The target is RNA pyrophosphohydrolase from Comamonadaceae.

Target sequence: MTASSPSDPILKACACMVDSRGRLLVFRHPEDGNMQLPKGTIEPGESPEVAVRRELLEESGIDYAGPLQSLGTLDRECEAGVEGNTHRHPQLWHLFLMRAEGRLPETFLHTATGSPEEEGLVFLFRWLEAGESLDDFALPYRQTIERVRAALLLAA

Starting minibinder sequence: RFATFVKGGKTIQKLNLDALTKDQIEQYRLYIEDNKDLDGVKYFVQNGDDVKEFDEFDDMFDFVMQ

Predicted complex (target, then binder):
């Protein structure tokens, strides 16, 4: 055995919460201004389903106990890369669709907890419209949102 | 422009103001005032190469909203 295996991918759980109008819960990261979905690392021994509920609570304050629909996984190392990228941190995202229970505000702020790299950051949440441009999202979020939009279309 | 909040030599918040509307900046102002411990915080607003320092929360946000 001469070659080391690459590091195992970092497992992430991504929350795709939609409202009754098919809008998707997103937030703007305060430092870089990029749009994201709630997402975080699945801990050792934690199921992806438990992780996605925990990460949603930590990042948005929403305590969601309703059904989860798996939208499968997204392998970040298969993304179209930027030429010249010399450092890779492979990630595997478990994607979950969930439907908001009750009415949430059109916008709200939440101080993230639970993660050293995000602790104390204030995220600004809003609802992404069904036809809204995805230009402000990095590729894996765009791919995730496209799966959400496809899933909602099939359910109609 | 960026607004940076520093406490004890550590950045505790950084806001990309160019990514926010004025209404969203006001939402941040109200939320931070109500939810964060601002004792000992210093504030910096960077606009290109120009950096302006503030000792008071309201002075920094009044400046940003001009």
């Amino acid at each position: 055995m001469t070659a080391s295996s690459p590091s195992d991918p970092i497992l992430k759980a991504c929350a795709c919460m939609v409202d009754s109008r098919g809008r998707l819960l997103v937030f703007r990261h305060p430092e870089d201004g990029n749009m994201q979905l709630p997402k975080g690392t699945i801990e050792p021994g934690e199921s992806p389903e438990v992780a996605v509920r925990r990460e949603l609570l930590e990042e948005s304050g929403i305590d969601y106990a309703g059904p989860l629909q798996s939208l499968g996984t997204l392998d970040r190392e298969c993304e179209a890369g930027v030429e010249g990228n010399t450092h890779r941190h492979p990630q595997l995202w478990h994607l979950f669709l969930m439907r908001a229970e009750g009415r949430l505000p059109e916008t709200f702020l939440h101080t993230a907890t639970g993660s050293p790299e995000e602790e104390g950051l204030v995220f600004l949440f809003r609802w992404l419209e069904a036809g809204e441009s995805l230009d402000d999202f990095a590729l894996p979020y765009r791919q995730t949102i496209e799966r959400v939009r496809a899933a909602l279309l099939l359910a109609a | 422009r960026f607004a940076t909040f520093v406490k004890g030599g550590k950045t505790i918040q950084k806001l990309n103001l160019d990514a926010l509307t004025k209404d969203q900046i006001e939402q941040y102002r109200l939320y931070i005032e109500d939810n964060k411990d601002l004792d000992g915080v210093k504030y910096f607003v960077q606009n290109g190469d120009d950096v302006k320092e503030f000792d008071e929360f309201d002075d920094m946000f009044d400046f940003v909203m001009q």

Every structure and outcome here is computed, with each variant judged by its predicted interface rather than by measurement.

## Two lysines

K14N and K36E replace the binder's Lys14, which rests against target Glu31, and Lys36, which hydrogen-bonds to the backbone of target Gly120. Would you keep this variant or drop it?

Drop it; predicted binding suffers. Neither new residue holds a steady contact, and the binder sits differently on the target. Either loss could be responsible. The starting design remains the parent, on which the next variant is built.

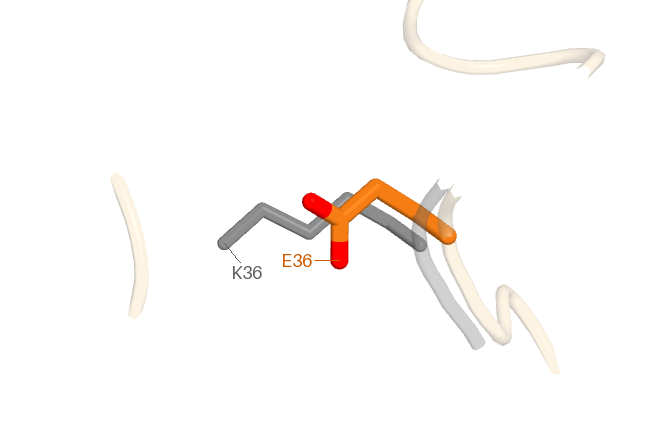
K36E, with the old binder laid onto the new pose, the old side chain gray and the new one orange; target residues, blue in close-ups, are too distant to appear here. Dashes in these pictures mark polar contacts in a single prediction; the text goes by what most predictions agree on, which may be fewer bonds.

## Isoleucine at 28

Tyr28, on the binder's first helix, lies against target Leu109, Val122 and Leu124 and hydrogen-bonds to the Val122 backbone. Is Y28I an upgrade?

No, it is predicted to be a large downgrade, and the binder can no longer be placed with confidence. Isoleucine is hydrophobic too, but probably cannot span this patch, and its side chain offers no hydrogen bond.

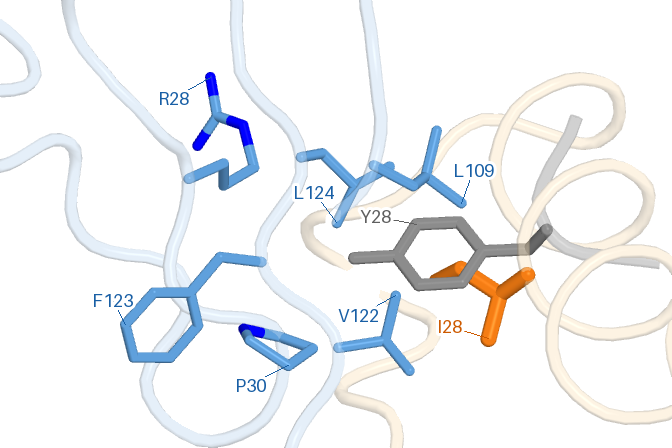
Y28I beside target Leu109, Val122 and Leu124.

## Two amides

Asn16, on the binder's second strand, makes a backbone-to-backbone hydrogen bond with target Pro30, while Gln27, on the helix, hydrogen-bonds to target Thr107. What do N16I and Q27N together do to binding?

Predicted binding becomes weaker. Ile16 keeps the backbone bond and adds contact with target Glu31 and Asp32, but the shorter Asn27 only grazes Thr107 and Leu109. Lost reach at 27 is a plausible cause, though the changes are not tested separately.

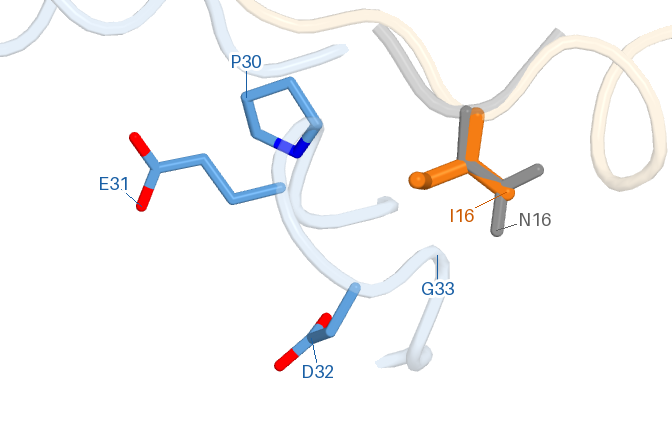
N16I beside target Pro30, Glu31 and Asp32.

## Phenylalanine at 20

Leu20, in a binder loop, only brushes target Arg28 and Leu124. Would you keep the L20F variant or drop it?

Keep it; predicted binding improves, and this becomes the parent. Phe20 settles against target Arg28 and Pro30. The larger, flat ring likely fills space that leucine leaves open, and both arginine and proline make good partners for an aromatic face.

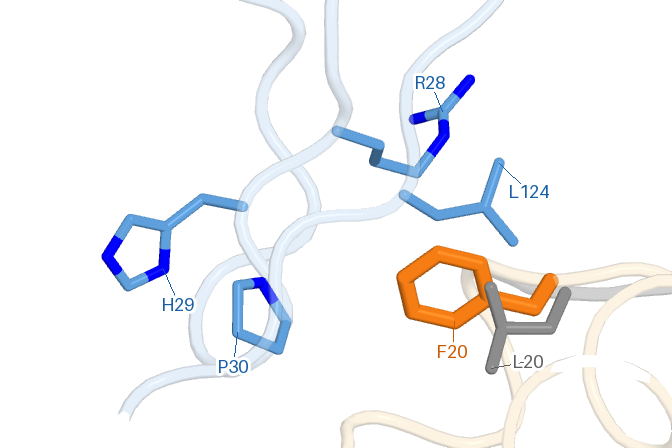
L20F with target Arg28, Pro30 and Leu124.

## A pair of phenylalanines

N16F and K36F replace the binder's Asn16, backbone-bonded to target Pro30, and loop residue Lys36, bonded to the backbone of target Gly120. Is the pair an upgrade?

Yes, a predicted upgrade, and both changes carry forward. Phe16 keeps the backbone bond and leans on target Asp32, while Phe36 trades its hydrogen bond for contact with Val122. Elsewhere, binder Gln13 now bonds to the Gly120 backbone, Phe20 reaches target Leu124, and Gln27 meets target Leu109. More buried surface may explain the gain, but neither change can take sole credit.

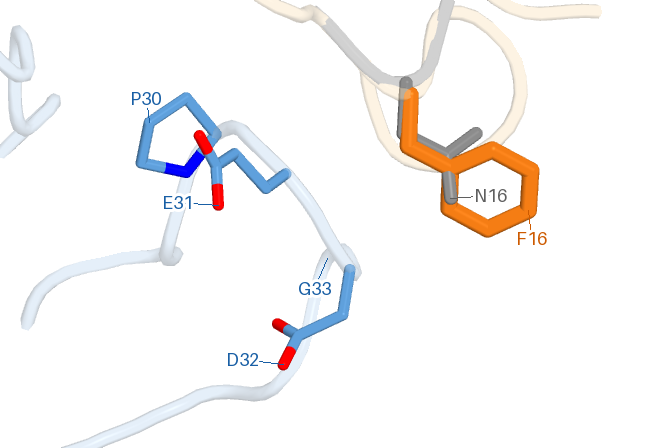
N16F beside target Pro30, Glu31 and Asp32.

## Glycine at 19

The binder's loop residue Ala19 hydrogen-bonds through its backbone to target Arg28. What consequence does A19G have for binding?

Modelled binding becomes much weaker, with no reliable placement of the binder. Glycine could make the same backbone bond, so that contact does not explain the result. Perhaps losing the methyl group leaves the loop too flexible.

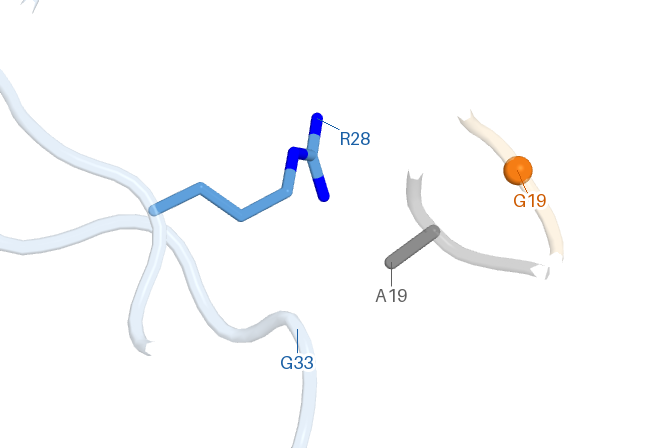
A19G laid onto the parent's pose, near target Arg28 and Gly33.

## Isoleucine at 28 in a new setting

The parent now has three added phenylalanines, and its Tyr28 still covers target Leu109, Val122 and Leu124 and bonds to the Val122 backbone. Would you keep Y28I here?

Drop it; predicted binding suffers. The binder finds a pose this time, but Ile28 retains only the Leu109 contact. That supports the idea that a short, branched side chain covers too little of the patch.

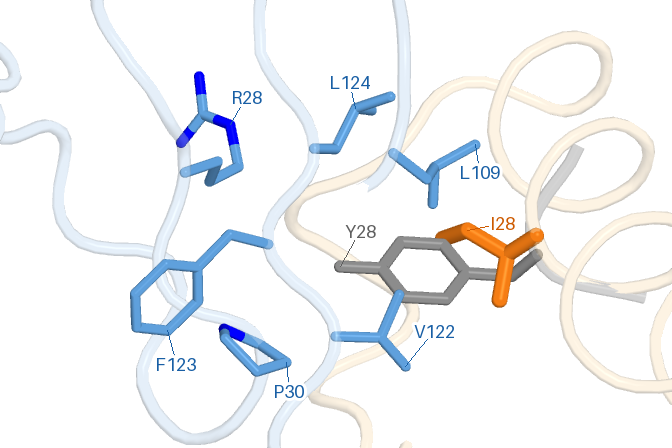
Y28I facing target Leu109, Val122 and Leu124.

## Two glutamines

The binder's Gln13, on the second strand, bonds to the backbone of target Gly120, and Gln24, on the helix, touches target Leu124. Is Q13R with Q24Y an upgrade?

No, the prediction is a steep downgrade, and no trustworthy pose emerges. Both replacements are bulkier and might crowd the interface, but we cannot tell which does the damage.

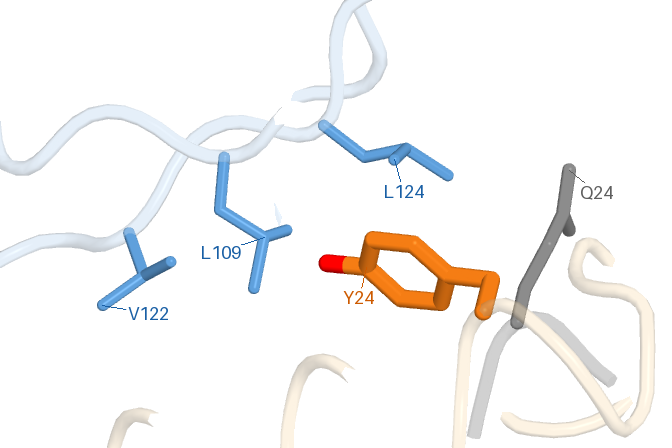
Q24Y with target Leu109, Val122 and Leu124.

## Tyrosine at 36

F36Y adds a hydroxyl to the binder ring that rests on target Val122. What happens to binding?

It is predicted to become much weaker. Yet Tyr36 keeps the Val122 contact and adds hydrogen bonds to target Thr111 and the Gly120 backbone, so the contacts do not explain the loss. One possibility is that taking the hydroxyl out of water costs more than those bonds repay.

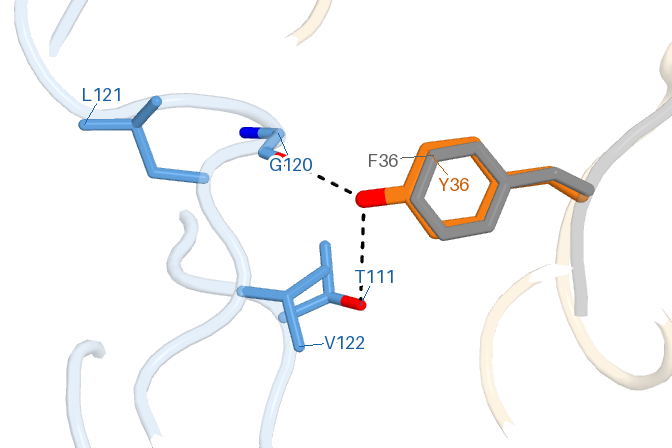
F36Y among target Thr111, Gly120 and Val122.

## Methionine at 31

Tyr31, on the binder's helix, nestles against target Leu109, His110 and Val122 and hydrogen-bonds to both the backbone and side chain of Thr111. Would you keep Y31M or drop it?

Drop it; computed binding suffers badly, and the binder's position becomes uncertain. Methionine is greasy but flexible, and presumably replaces neither the ring's shape nor the hydroxyl's bonds.

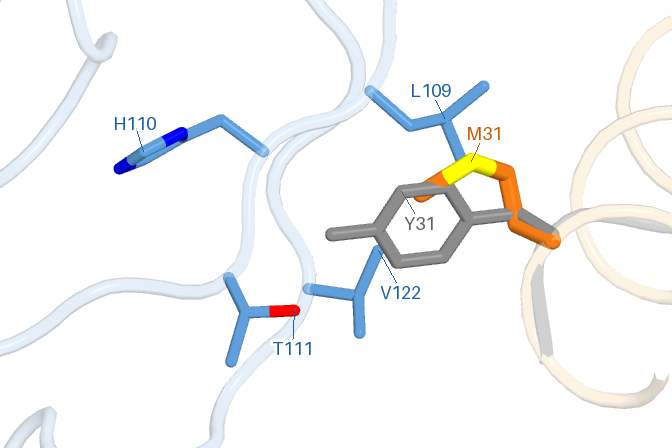
Y31M laid onto the parent's pose, with target Leu109, His110, Thr111 and Val122.

## Positions 2 and 28

F2L alters a residue on the binder's first strand that only skims target Glu31. Y28F removes the hydroxyl from Tyr28, which touches target Leu109, Val122 and Leu124 and bonds to the Val122 backbone. Is this an upgrade?

No, a predicted downgrade. Leu2 still skims Glu31, and Phe28 keeps the hydrophobic contacts but loses the hydrogen bond. Binder Gln13 picks up a bond to the Val122 backbone, while Phe20 slips off target Leu124. The missing hydroxyl is the likelier cause, although F2L may contribute.

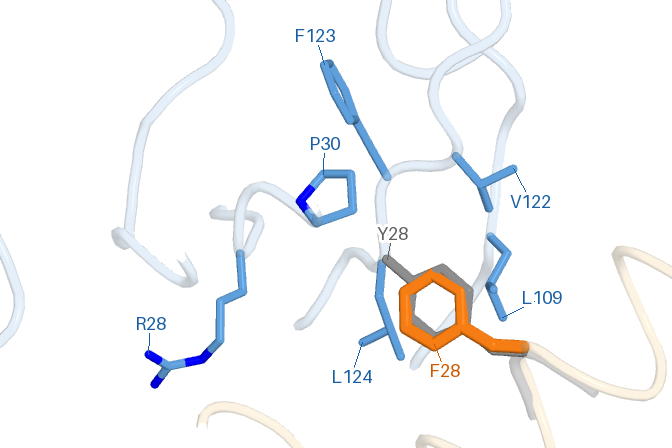
Y28F beside target Leu109, Val122 and Leu124.

## Histidine at 36

F36H puts a different ring in place of the binder's Phe36, which leans on target Val122. What follows for binding?

Predicted binding becomes far weaker, and no dependable pose remains. Histidine is smaller and more polar, which probably makes it a poor partner for valine's methyl groups.

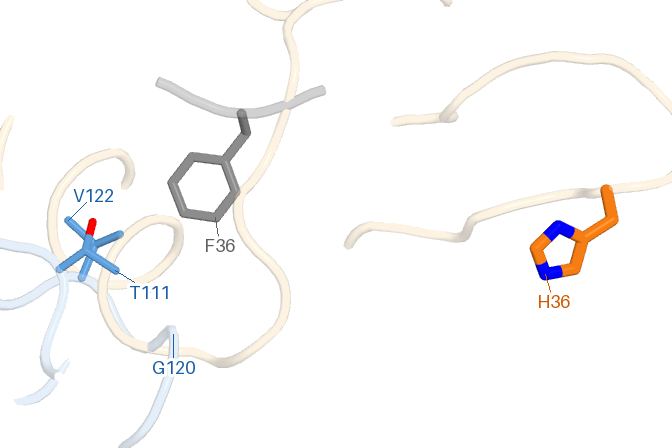
F36H laid onto the parent's pose, near target Thr111, Gly120 and Val122.

## Two arginines

The binder's Gln27 bonds to target Thr107 and touches Leu109, while its Tyr31 engages target Leu109, His110, Thr111 and Val122. Would you keep a variant with Q27R and Y31R?

Drop it; predicted binding falls sharply, and the binder cannot be placed reliably. Charged side chains likely sit poorly around Leu109. Losing Tyr31 may be enough, given the Y31M result, so Q27R cannot be judged on its own.

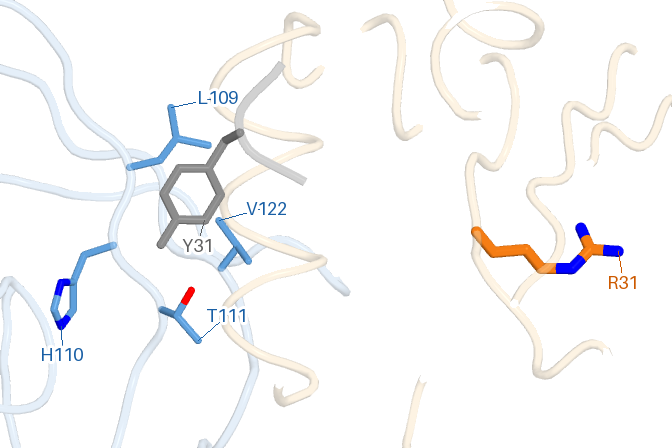
Y31R laid onto the parent's pose, with target Leu109, His110, Thr111 and Val122.

## Asparagine at 36

F36N exchanges the binder's ring against target Val122 for a small amide. Is that an upgrade?

No, it is modelled as a severe downgrade, without a convincing pose. Tyrosine, histidine and asparagine are all more polar than phenylalanine and all fare far worse, suggesting that this spot prefers a wholly nonpolar side chain.

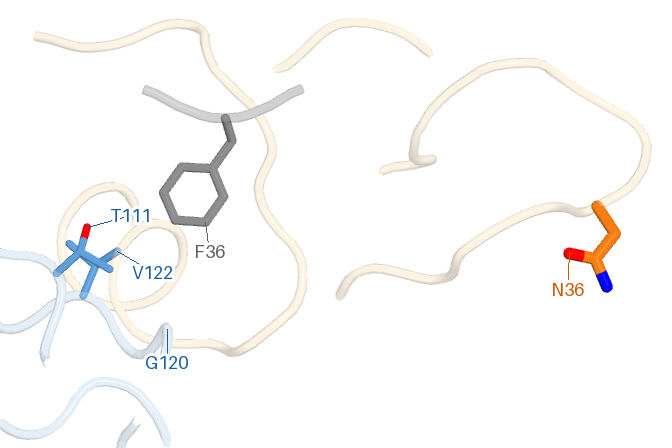
F36N laid onto the parent's pose, near target Thr111, Gly120 and Val122.

## Methionine at 27

Q27M replaces the binder's Gln27, which hydrogen-bonds to target Thr107 and touches Leu109. What consequence does it have for binding?

Predicted binding becomes stronger, and this variant is the new parent. Met27 gives up the hydrogen bond and lies along target Thr107, Phe108 and Leu109. It has roughly glutamine's reach, and its nonpolar contact apparently outweighs the lost bond.

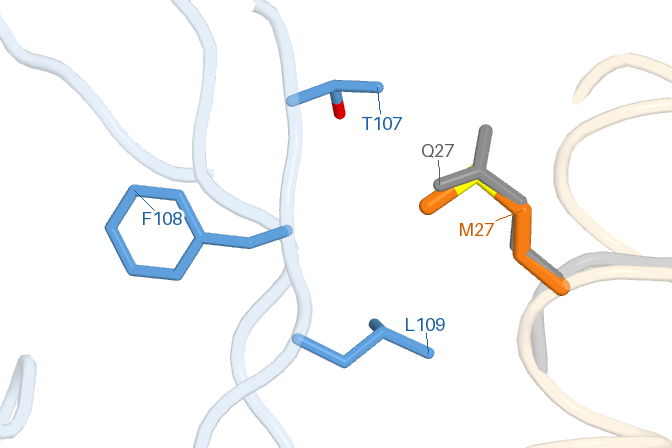
Q27M beside target Thr107, Phe108 and Leu109.

## Glutamine at 20

The binder's Phe20 sits against target Arg28, Pro30 and Leu124. Would you keep F20Q or drop it?

Drop it; binding is expected to suffer greatly. Gln20 makes no lasting contact and the pose shifts. Binder Lys14 leaves target Glu31, and Tyr28 loses its bond to the target's Val122 backbone. The ring therefore seems to steady contacts well beyond its own.

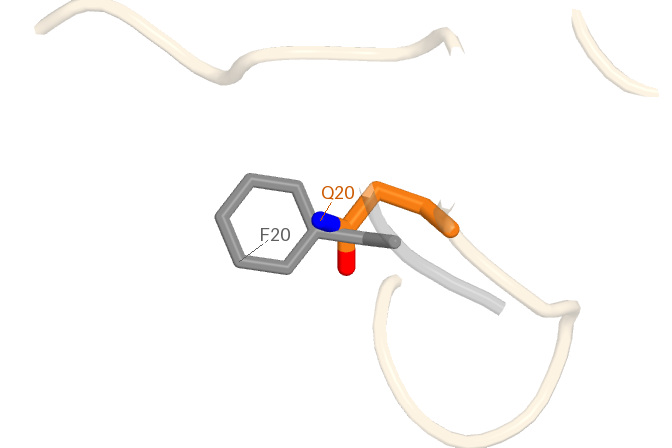
F20Q, with the old binder laid onto the new pose and no target residue near enough to draw.

## Positions 13 and 31

Q13S shortens the binder residue bonded to the backbone of target Gly120. Y31Q replaces the tyrosine that touches target Leu109, His110 and Val122 and bonds to Thr111. Is the combination an upgrade?

No, a large predicted downgrade, with the pose left in doubt. Glutamine can hydrogen-bond but lacks a broad ring, which may be why this echoes the other changes at 31. Q13S could share the blame.

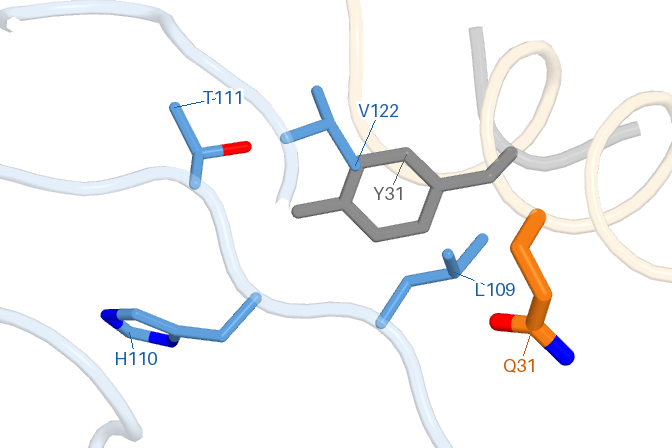
Y31Q with target Leu109, His110, Thr111 and Val122.

## Isoleucine at 28 beside Met27

With Met27 next door, the binder's Tyr28 still spans target Leu109, Val122 and Leu124 and bonds to the Val122 backbone. What does Y28I do to binding now?

Computed binding becomes weaker. Ile28 touches only Leu124, and although binder Ala19 gains a backbone bond to target Arg28 and contact with Gly33, these apparently cannot make up for the tyrosine.

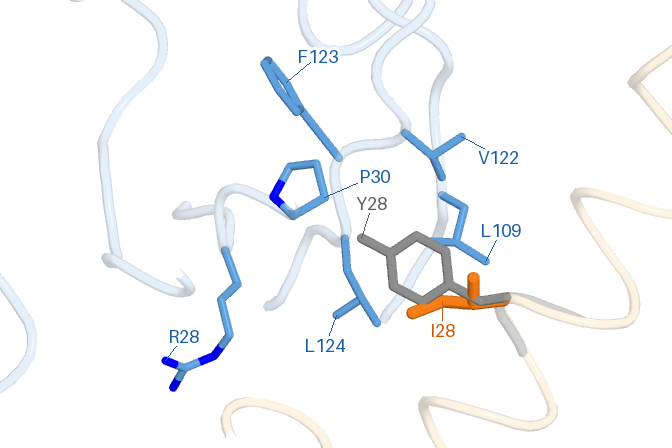
Y28I near target Arg28, Leu109, Val122 and Leu124.

## What this target asks of a binder

The best design carries N16F, L20F, Q27M and K36F. It is predicted to bind far better than the start, and its interface is modelled with confidence.

Final sequence: RFATFVKGGKTIQKLFLDAFTKDQIEMYRLYIEDNFDLDGVKYFVQNGDDVKEFDEFDDMFDFVMQ

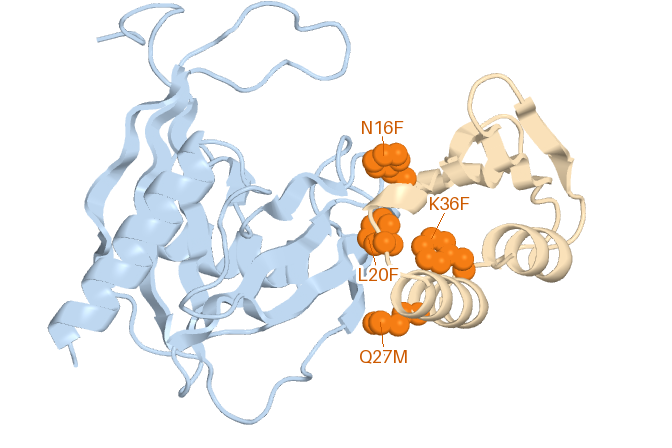
The final complex, with the target pale blue, the binder pale orange and the side chains that differ from the start as orange spheres.

The predictions favor tyrosines at binder positions 28 and 31, whose rings together cover target Leu109, Val122 and Leu124 while hydrogen bonds tie them to Thr111 and the Val122 backbone. Around these, they favor nonpolar side chains: Phe20 against target Arg28, Pro30 and Leu124, Met27 along target Thr107 to Leu109, and Phe36 on target Val122. Position 16 keeps its backbone bond to target Pro30 with each side chain tried. The binder's Phe16, Gln13, Lys14 and Gln24 all touch the target, but their individual worth is never isolated.

The predictions argue against replacing either tyrosine, putting glycine at 19, or exchanging the phenylalanines at 20 and 36 for more polar residues, even when the exchange adds hydrogen bonds.